# Side-chain changes at the interface of a minibinder with VirG

An arginine on a helix of the regulatory protein VirG, from Alphaproteobacteria, meets unusually varied partners: a phenylalanine and a threonine of the starting binder lie against it, while an aspartate pairs with its charge. VirG is the target here, and the binder is a helical miniprotein of 79 residues. All structures and outcomes described are model predictions, and none comes from experiment.

Target sequence: MPDGKHPVVAIIDDDADLRRTVADLLANNGFSPLPLPDGASFLALGPRPAVDLALIDLRLRGENGLTLAIRIRETMGIPIVMLTGRGDEMDKIIGLETGADDYMMKPFNPRELIARLRAVLRRVGHPGVLPPDRSASSIHAFGRLRLDQTRRELLDQNGTEISLTNAEYRLLEYFLRHPGRIVPRTELLTELGNDLSQYMDRTIDVLILRLRRKIEAVPSKPQHLQTRRGQGYIFVTGPAT

Starting binder sequence: MSEEELKEEEYDEESNKSLEVLADTMEAMAKTENPSEENKKDLMKIFLMLTDDDSTKEDLKKAKKMAKKLKKKIEKEQQ

Here is the predicted structure of the unmutated complex.
Amino acid sequence: MPDGKHPVVAIIDDDADLRRTVADLLANNGFSPLPLPDGASFLALGPRPAVDLALIDLRLRGENGLTLAIRIRETMGIPIVMLTGRGDEMDKIIGLETGADDYMMKPFNPRELIARLRAVLRRVGHPGVLPPDRSASSIHAFGRLRLDQTRRELLDQNGTEISLTNAEYRLLEYFLRHPGRIVPRTELLTELGNDLSQYMDRTIDVLILRLRRKIEAVPSKPQHLQTRRGQGYIFVTGPAT
Amino acid sequence: MSEEELKEEEYDEESNKSLEVLADTMEAMAKTENPSEENKKDLMKIFLMLTDDDSTKEDLKKAKKMAKKLKKKIEKEQQ
Repeated sequence: MPDGKHPVVAIIDDDADLRRTVADLLANNGFSPLPLPDGASFLALGPRPAVDLALIDLRLRGENGLTLAIRIRETMGIPIVMLTGRGDEMDKIIGLETGADDYMMKPFNPRELIARLRAVLRRVGHPGVLPPDRSASSIHAFGRLRLDQTRRELLDQNGTEISLTNAEYRLLEYFLRHPGRIVPRTELLTELGNDLSQYMDRTIDVLILRLRRKIEAVPSKPQHLQTRRGQGYIFVTGPAT
Repeated sequence: MSEEELKEEEYDEESNKSLEVLADTMEAMAKTENPSEENKKDLMKIFLMLTDDDSTKEDLKKAKKMAKKLKKKIEKEQQ
């Protein structure tokens, strides 16, 4: 950017070594880190903090990271990426329903963290994150909607963006690459990441519900993203009417 | 529509309705600063009942009722 302004990323984690490591990583990759030890430190910044994205540890000492994330999203509209550890399976399921923009399992791959932060900020249109190269565009049309894979955007017939979380985007994109094929839950889970336990394969059902709410005219009677009980899910690109 | 297709539609509608109630309950728990381990275990039980492919329509309705009761319990404990 000509003005040299980098996206500000709050790092809310009670582990001082992790905060330092992530701050150094972000600073070296075009972000302005703001390390904070707790939710109170973040809230003390005021109702309109100069923060473009919050990384929030799921388990904060003395507080619930999900409760903080919901408050920040509802009152400030700042995109959220949750940091999670092993053994947080119910909290991860709860977090998926609250609509966190993404999750990262600790310990995380530095390159993957940076890529996910850039993807989240790009989806919200942050000026400090360059759009991907548009030399080739891939558009998947279905019903009244279009998925633009280059921009990672779902658009209605008027060109208005329908917001997707990273998990929702990856799920929809995968289905559009495999139309008419029954896709088992375990395959979908692998596509979204191998960090989930065997009990977590059922989180796919929650993600399917959320995606149906965004793409189906009548989510309880889906025409595109259909259930095949006992087998998985299937995507039908054309209108079922 | 065949009788078999109608029964599957009724099951899918009940499943989607039950998952919506589960989602409301999960949201209520997410807003709890210190959720009890008992309530988390109850929520996990309900989640597993609602996502089990072998669950009957009656099982889904029972799990939905359990989710509604759990949500009320969580909200009462926060007052």

Each mutant is made from, and compared with, the best design so far, called the baseline.

## Methionine 44 to lysine and aspartate 52 to serine

In the starting binder, Met44 on the second helix rests against target Met90, and Asp52 in the following loop grazes target Arg202. Changing them to lysine and serine is expected to reduce affinity. The mutant cannot be placed reliably on VirG. A charge beside a nonpolar methionine may be unfavorable, but the effects of the two changes cannot be separated.

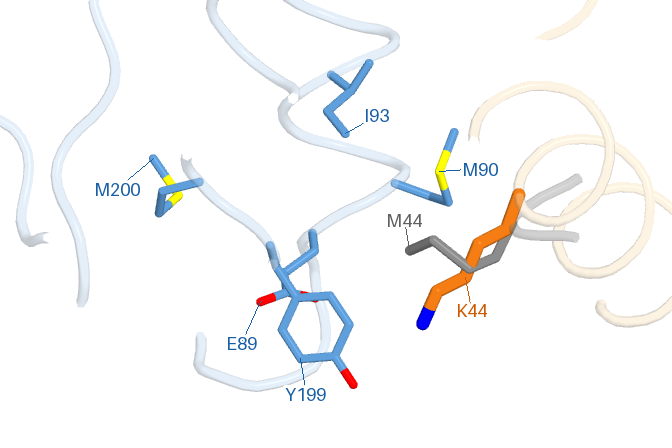
Methionine 44 to lysine near target Met90, Ile93 and Tyr199, with the old side chain gray, the new one orange and target residues blue. Throughout, dashed lines are the polar contacts of just the one model drawn; some don't hold up in repeat predictions, and the text doesn't count them.

## Aspartate 12 to asparagine

Asp12, on the binder's first helix, only brushes target Thr227. With asparagine in its place, the modelled interface improves, and this mutant becomes the baseline. Asn12 settles against Thr227, perhaps because a neutral amide sheds water more readily than a carboxylate. Elsewhere, binder Leu48 gains contact with target Arg202, while binder Thr51 loses a backbone hydrogen bond to it.

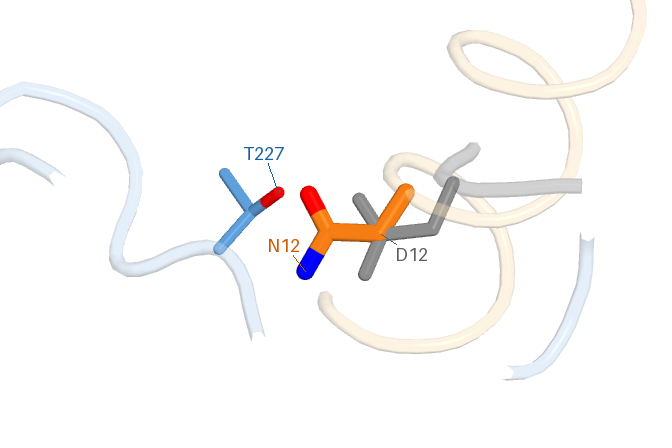
Aspartate 12 to asparagine beside target Thr227.

## Leucine 48 to lysine and threonine 51 to serine

Both positions lie on the binder's second helix against target Arg202. Leu48 also makes a backbone hydrogen bond there, and Thr51 reaches target Asp205. The modelled interaction gets weaker with lysine and serine. Lys48 scarcely meets the arginine, and Ser51 keeps that contact but loses Asp205. Charge repulsion and the missing threonine methyl group could each contribute.

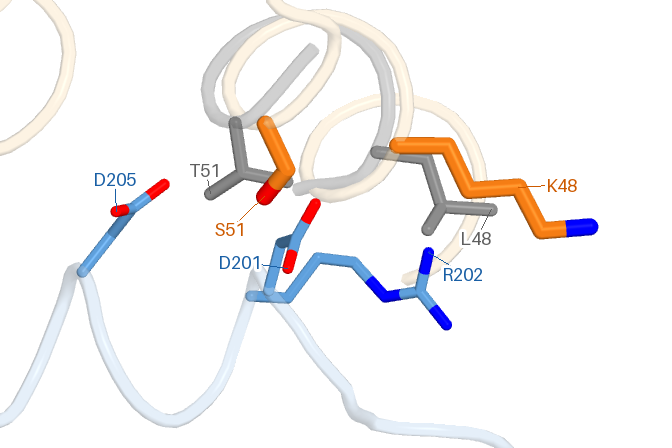
Leucine 48 to lysine and threonine 51 to serine, with target Asp201, Arg202 and Asp205.

## Methionine 26 to lysine

Met26 extends from the binder's first helix among target Ile93, Ile94, Glu97 and Val206. Lysine here is expected to reduce affinity sharply. No dependable binding arrangement emerges. The likely cost is burial of a charge in a mostly hydrophobic patch, which nearby Glu97 apparently cannot offset.

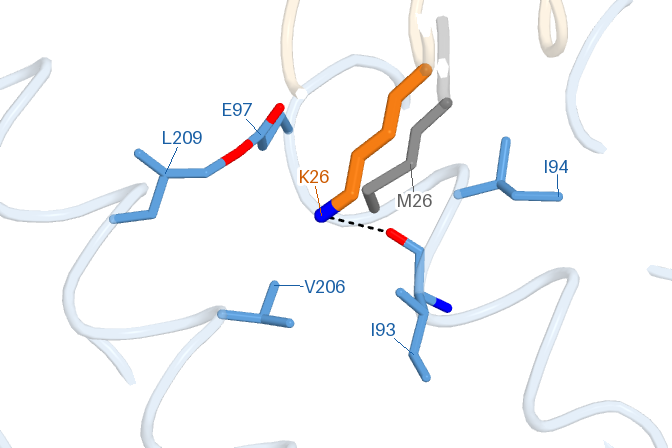
Methionine 26 to lysine among target Ile93, Ile94, Glu97 and Val206.

## Asparagine 12 to aspartate and aspartate 52 to asparagine

Binder Asn12 lies against target Thr227, whereas the binder's loop residue Asp52 has no lasting partner. When their side chains are exchanged, the modelled interface deteriorates. Asp12 again only skims Thr227, Asn52 finds no partner, and binder Leu48 loses its backbone hydrogen bond to target Arg202. Undoing the earlier gain at position 12 may be explanation enough.

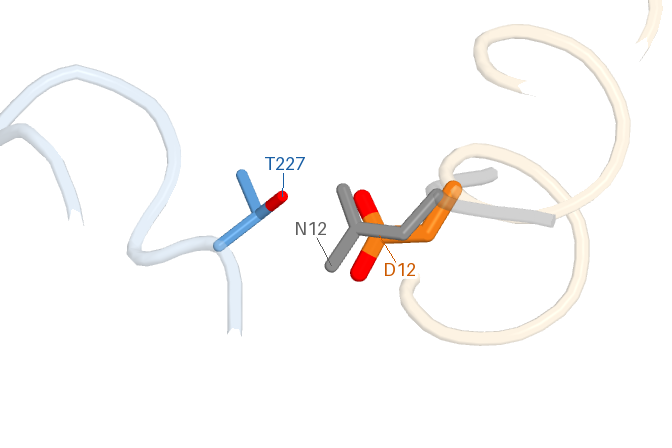
Asparagine 12 to aspartate beside target Thr227.

## Alanine 23 to serine

Ala23, on the binder's first helix, sits just within reach of target Glu97, Leu209 and Arg213. Serine leaves predicted affinity essentially unchanged, and the baseline keeps alanine. Ser23 forms hydrogen bonds to Glu97 and Arg213 and touches Leu209. These bonds may merely repay the cost of removing water from the polar groups.

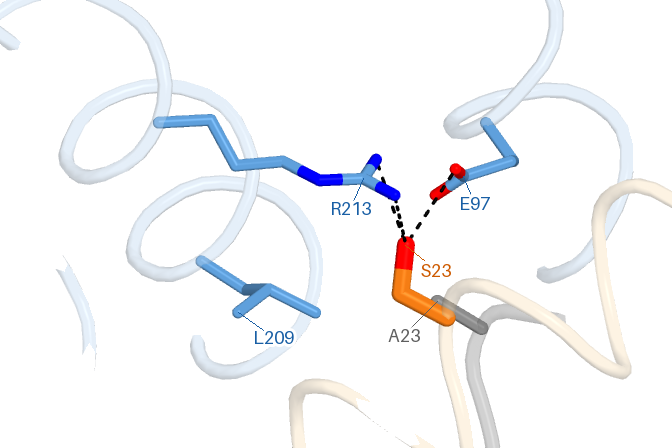
Alanine 23 to serine with target Glu97, Leu209 and Arg213.

## Glutamate 8 to methionine

Early in the binder's first helix, Glu8 makes glancing contact with target Arg229. Methionine makes the modelled interaction weaker. Although Met8 lies more fully against the arginine, that contact probably fails to replace the attraction between opposite charges.

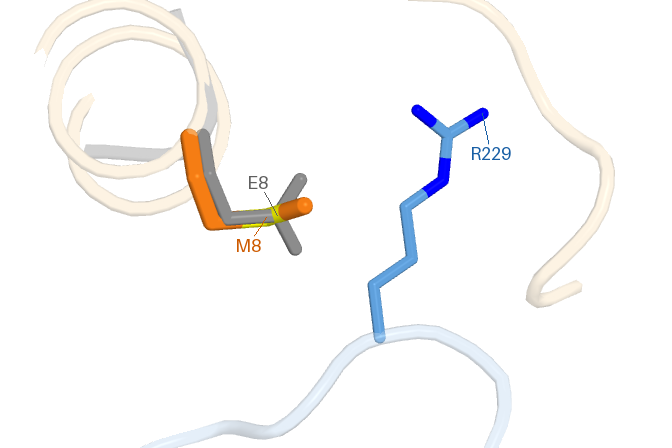
Glutamate 8 to methionine beside target Arg229.

## Glutamate 13 to lysine and glutamate 20 to histidine

On the same binder helix, Glu13 touches target Lys221, while Glu20 meets target Leu209 and forms a salt bridge with target Arg213. The double change is expected to reduce affinity. Lys13 has no stable contact, and His20 retains Leu209 but trades the salt bridge for packing and hydrogen bonds with Arg213. Binder Leu48 also loses its backbone bond to target Arg202. Removing acids from a basic neighborhood is a plausible cause, though neither change is tested alone.

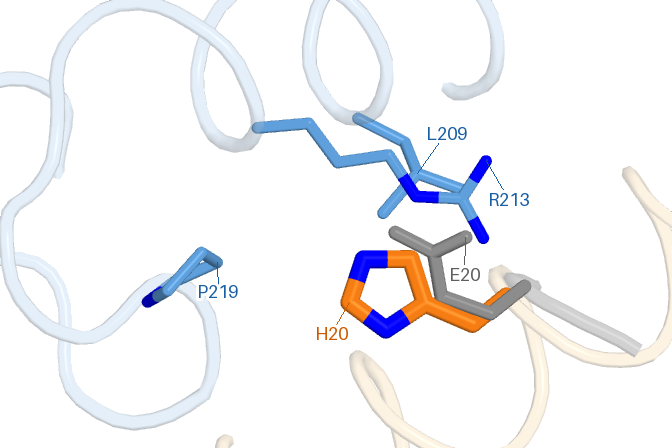
Glutamate 20 to histidine with target Leu209, Arg213 and Pro219.

## Leucine 19 to isoleucine and phenylalanine 47 to glycine

Leu19 of the binder's first helix contacts target Leu209, and Phe47 of its second covers target Ile93, Arg202 and Val206. With isoleucine and glycine, the modelled interface deteriorates severely, and the binder's placement becomes uncertain. Glycine removes a large nonpolar surface and tends to destabilize helices, making it the likelier cause, but the isoleucine cannot be excluded.

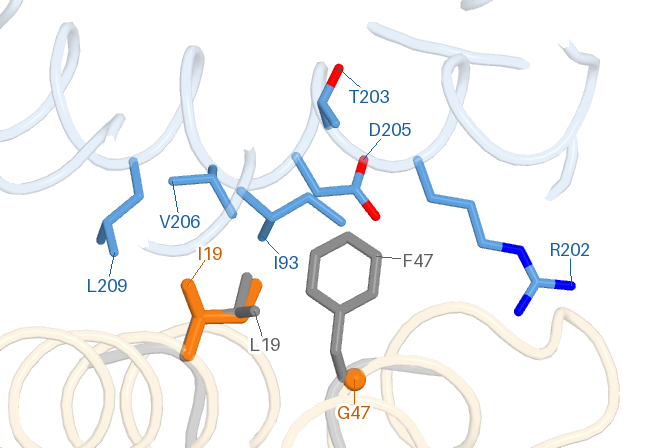
Leucine 19 to isoleucine and phenylalanine 47 to glycine, overlaid on the baseline pose with target Ile93, Arg202, Val206 and Leu209.

## Alanine 23 to histidine

Binder Ala23, lightly touching target Glu97, Leu209 and Arg213, now receives an imidazole ring. The modelled interaction gets weaker. His23 lies against Glu97 and hydrogen-bonds to it, and binder Thr32 gains a backbone hydrogen bond to target Thr67, but binder Glu20 parts from Leu209. Since serine is tolerated, the difficulty is probably bulk more than polarity.

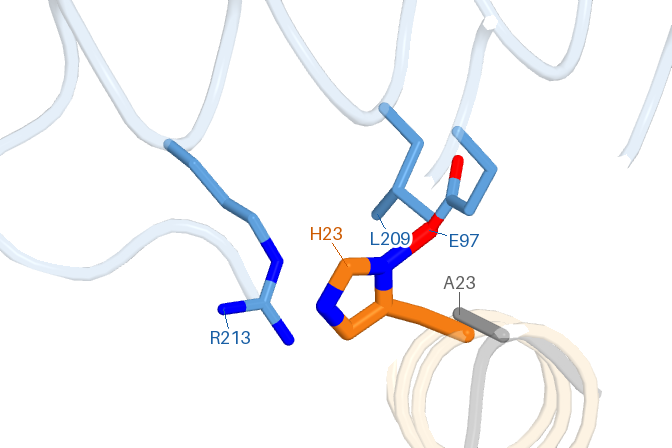
Alanine 23 to histidine with target Glu97, Leu209 and Arg213.

## Asparagine 16 to tryptophan

Asn16, on the binder's first helix, touches target Ser220 and forms hydrogen bonds to its backbone and to target Arg212. Tryptophan is expected to enhance affinity greatly, and it joins Asn12 in the baseline. The indole spreads across target Leu209, Arg212, Arg213, Pro219 and Ser220. Leucine, proline and the aliphatic stems of arginines suit a broad ring, and covering them seems to outweigh the lost hydrogen bonds. The gain comes even though binder Glu13 leaves target Lys221 and binder Phe47 leaves target Val206.

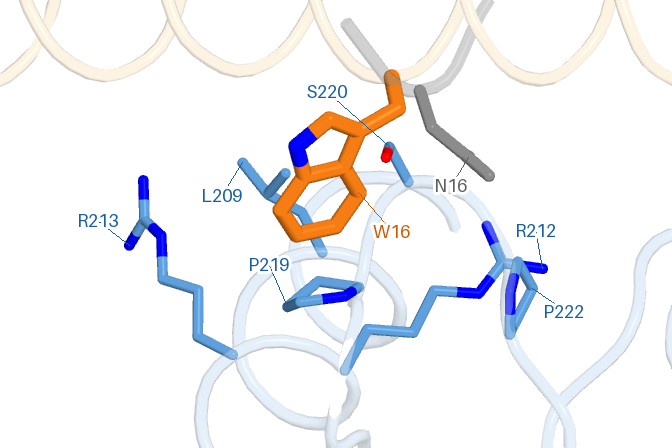
Asparagine 16 to tryptophan among target Leu209, Arg212, Arg213, Pro219 and Ser220.

## Methionine 26 to leucine

In this baseline, binder Met26 contacts target Ile93, Ile94 and Glu97. The modelled interface deteriorates with leucine. Leu26 keeps the same neighbors, so local contacts do not explain the result, but binder Glu20 loses its salt bridge with target Arg213. The branched side chain may seat the helix differently from flexible methionine.

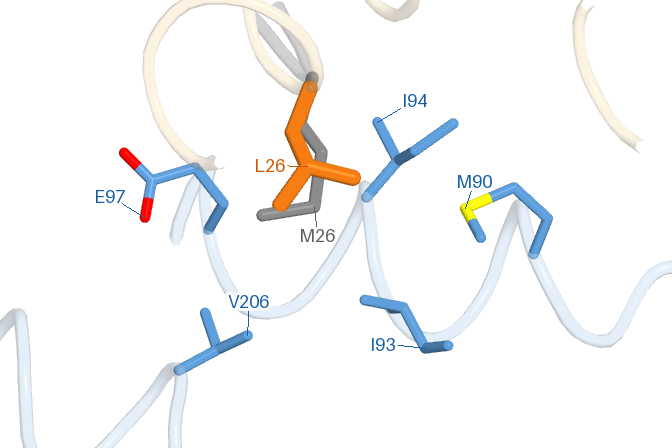
Methionine 26 to leucine with target Ile93, Ile94 and Glu97.

## Asparagine 12 to proline and methionine 26 to leucine

Binder Asn12 now only grazes target Thr227, while binder Met26 lies on target Ile93, Ile94 and Glu97. Proline and leucine together make the modelled interaction much weaker. Pro12 has no steady partner, and Leu26 exchanges Glu97 for target Val206. Some contacts form elsewhere, but binder Glu8 and Tyr11 both release target Arg229. Because leucine alone costs less, proline probably adds to the damage by distorting the first helix.

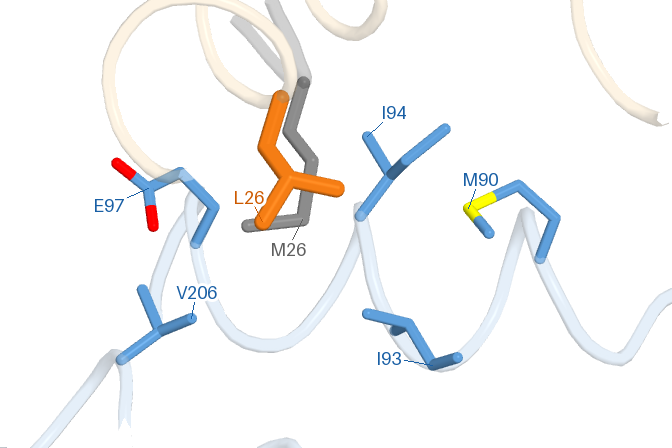
Methionine 26 to leucine in the double mutant, with target Ile93, Ile94 and Val206.

## Glutamate 9 to proline

Glu9, on the binder's first helix, has only marginal contact with target Lys221. Proline is expected to reduce affinity substantially. The mutant has no reliable position on the target. So light a contact hardly accounts for this, and a likelier cause is proline's inability to donate a helical backbone hydrogen bond.

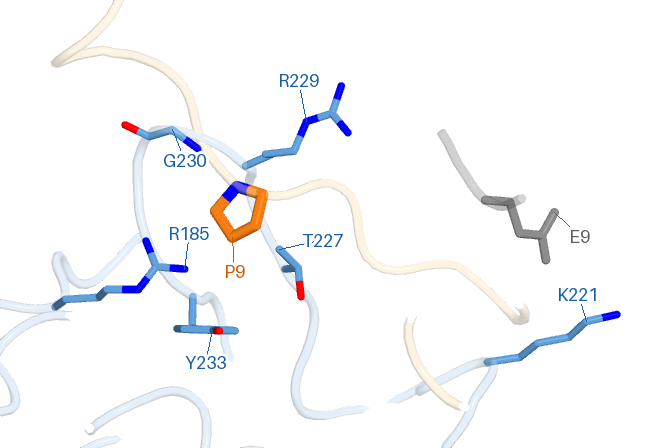
Glutamate 9 to proline, overlaid on the baseline pose near target Lys221, Thr227 and Arg229.

## Phenylalanine 47 to leucine

Binder Phe47 rests on target Ile93 and Arg202. On changing it to leucine, the modelled interface deteriorates markedly. Leu47 retains both partners, yet binder Met26 shifts from target Ile94 to Val206, binder Glu20 loses its salt bridge with target Arg213, and binder Leu48 loses its backbone bond to Arg202. The aromatic ring may therefore help to position both helices.

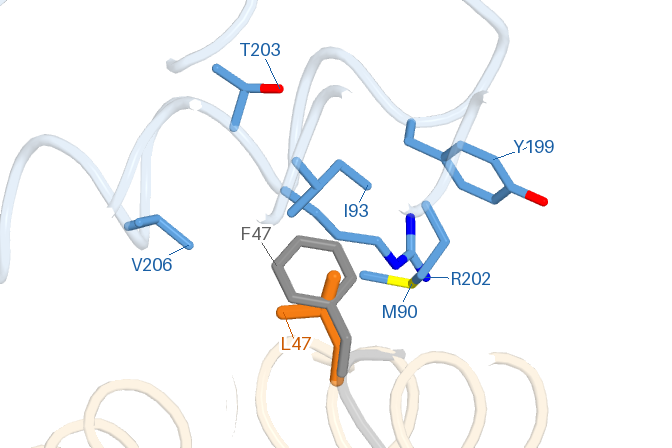
Phenylalanine 47 to leucine with target Ile93, Tyr199, Arg202 and Val206.

## Glutamate 27 to tyrosine and glutamate 33 to glutamine

Glu27, on the binder's first helix, lies near the like charge of target Glu97, and Glu33 in the following loop brushes target Gly62 and Asn64. With tyrosine and glutamine, the modelled interaction gets stronger, and both enter the baseline. Tyr27 lies across target Ile70, Glu97 and Thr98 and hydrogen-bonds to target Glu74, while Gln33 meets target Glu63 and Asn64.

Nearby, binder Lys31 gains contact with target Ile70, and binder Met26 trades target Ile93 and Glu97 for Leu96 and Val206. Relief of repulsion at an acidic surface, together with added packing, probably explains the gain, although neither change can be credited alone.

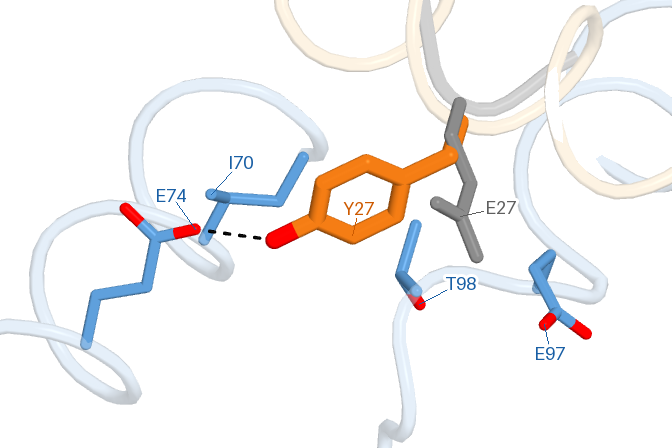
Glutamate 27 to tyrosine with target Ile70, Glu74, Glu97 and Thr98.

## Tyrosine 11 to aspartate

Tyr11, on the binder's first helix, lies against target Arg229. Aspartate is expected to reduce affinity greatly. Despite its complementary charge, Asp11 makes no persistent contact, and binder Glu8 loses its salt bridge with Arg229. Binder Lys31 also leaves target Ile70, and binder Thr51 loses a backbone hydrogen bond to target Arg185. The ring may hold Arg229 in place in a way that a short carboxylate cannot.

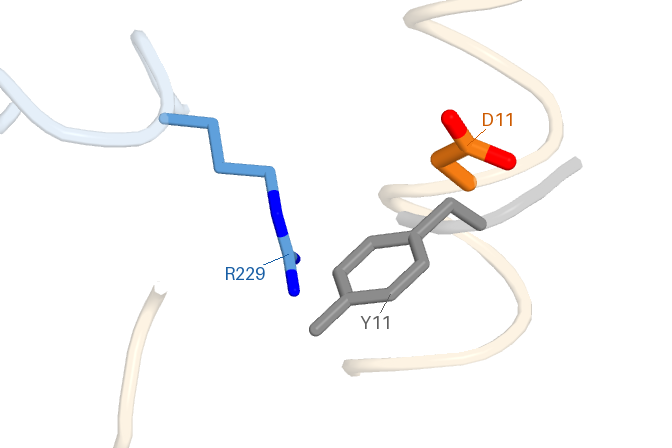
Tyrosine 11 to aspartate beside target Arg229.

## The resulting design and the preferences of VirG

The best design carries aspartate 12 to asparagine, asparagine 16 to tryptophan, glutamate 27 to tyrosine and glutamate 33 to glutamine. Its modelled interface is much improved over the start and is predicted with confidence.

Final binder sequence: MSEEELKEEEYNEESWKSLEVLADTMYAMAKTQNPSEENKKDLMKIFLMLTDDDSTKEDLKKAKKMAKKLKKKIEKEQQ

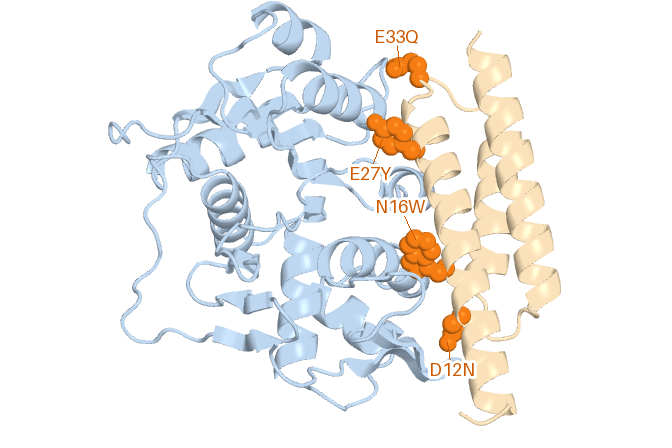
The final complex, with VirG pale blue, the binder pale orange and side chains that differ from the start as orange spheres.

The predictions favor large aromatic side chains on the binder where VirG presents arginines: Trp16 by target Arg212 and Arg213, Phe47 by target Arg202 and Ile93, and Tyr11 by target Arg229. Against the hydrophobic patch around target Ile94 and Val206, they prefer methionine at binder position 26 to leucine and especially to lysine. Binder Leu19, Met29, Leu43, Met44 and Leu48 extend the nonpolar contact.

Around these anchors, the predictions favor matching the local charge. Binder Glu8, Glu20 and Asp53 pair with target Arg229, Arg213 and Arg185, respectively, and binder Lys40 pairs with target Asp91. Neutral Tyr27 and Gln33 on the binder, taken together, suit the target's acidic surface, and neutral Asn12 suits target Thr227. Binder position 23 is best kept small.

The predictions disfavor proline early in the first helix, charge in the hydrophobic patch, smaller replacements for the aromatic anchors and removal of acids that face target arginines. An added hydrogen bond is not, by itself, enough to enhance expected affinity.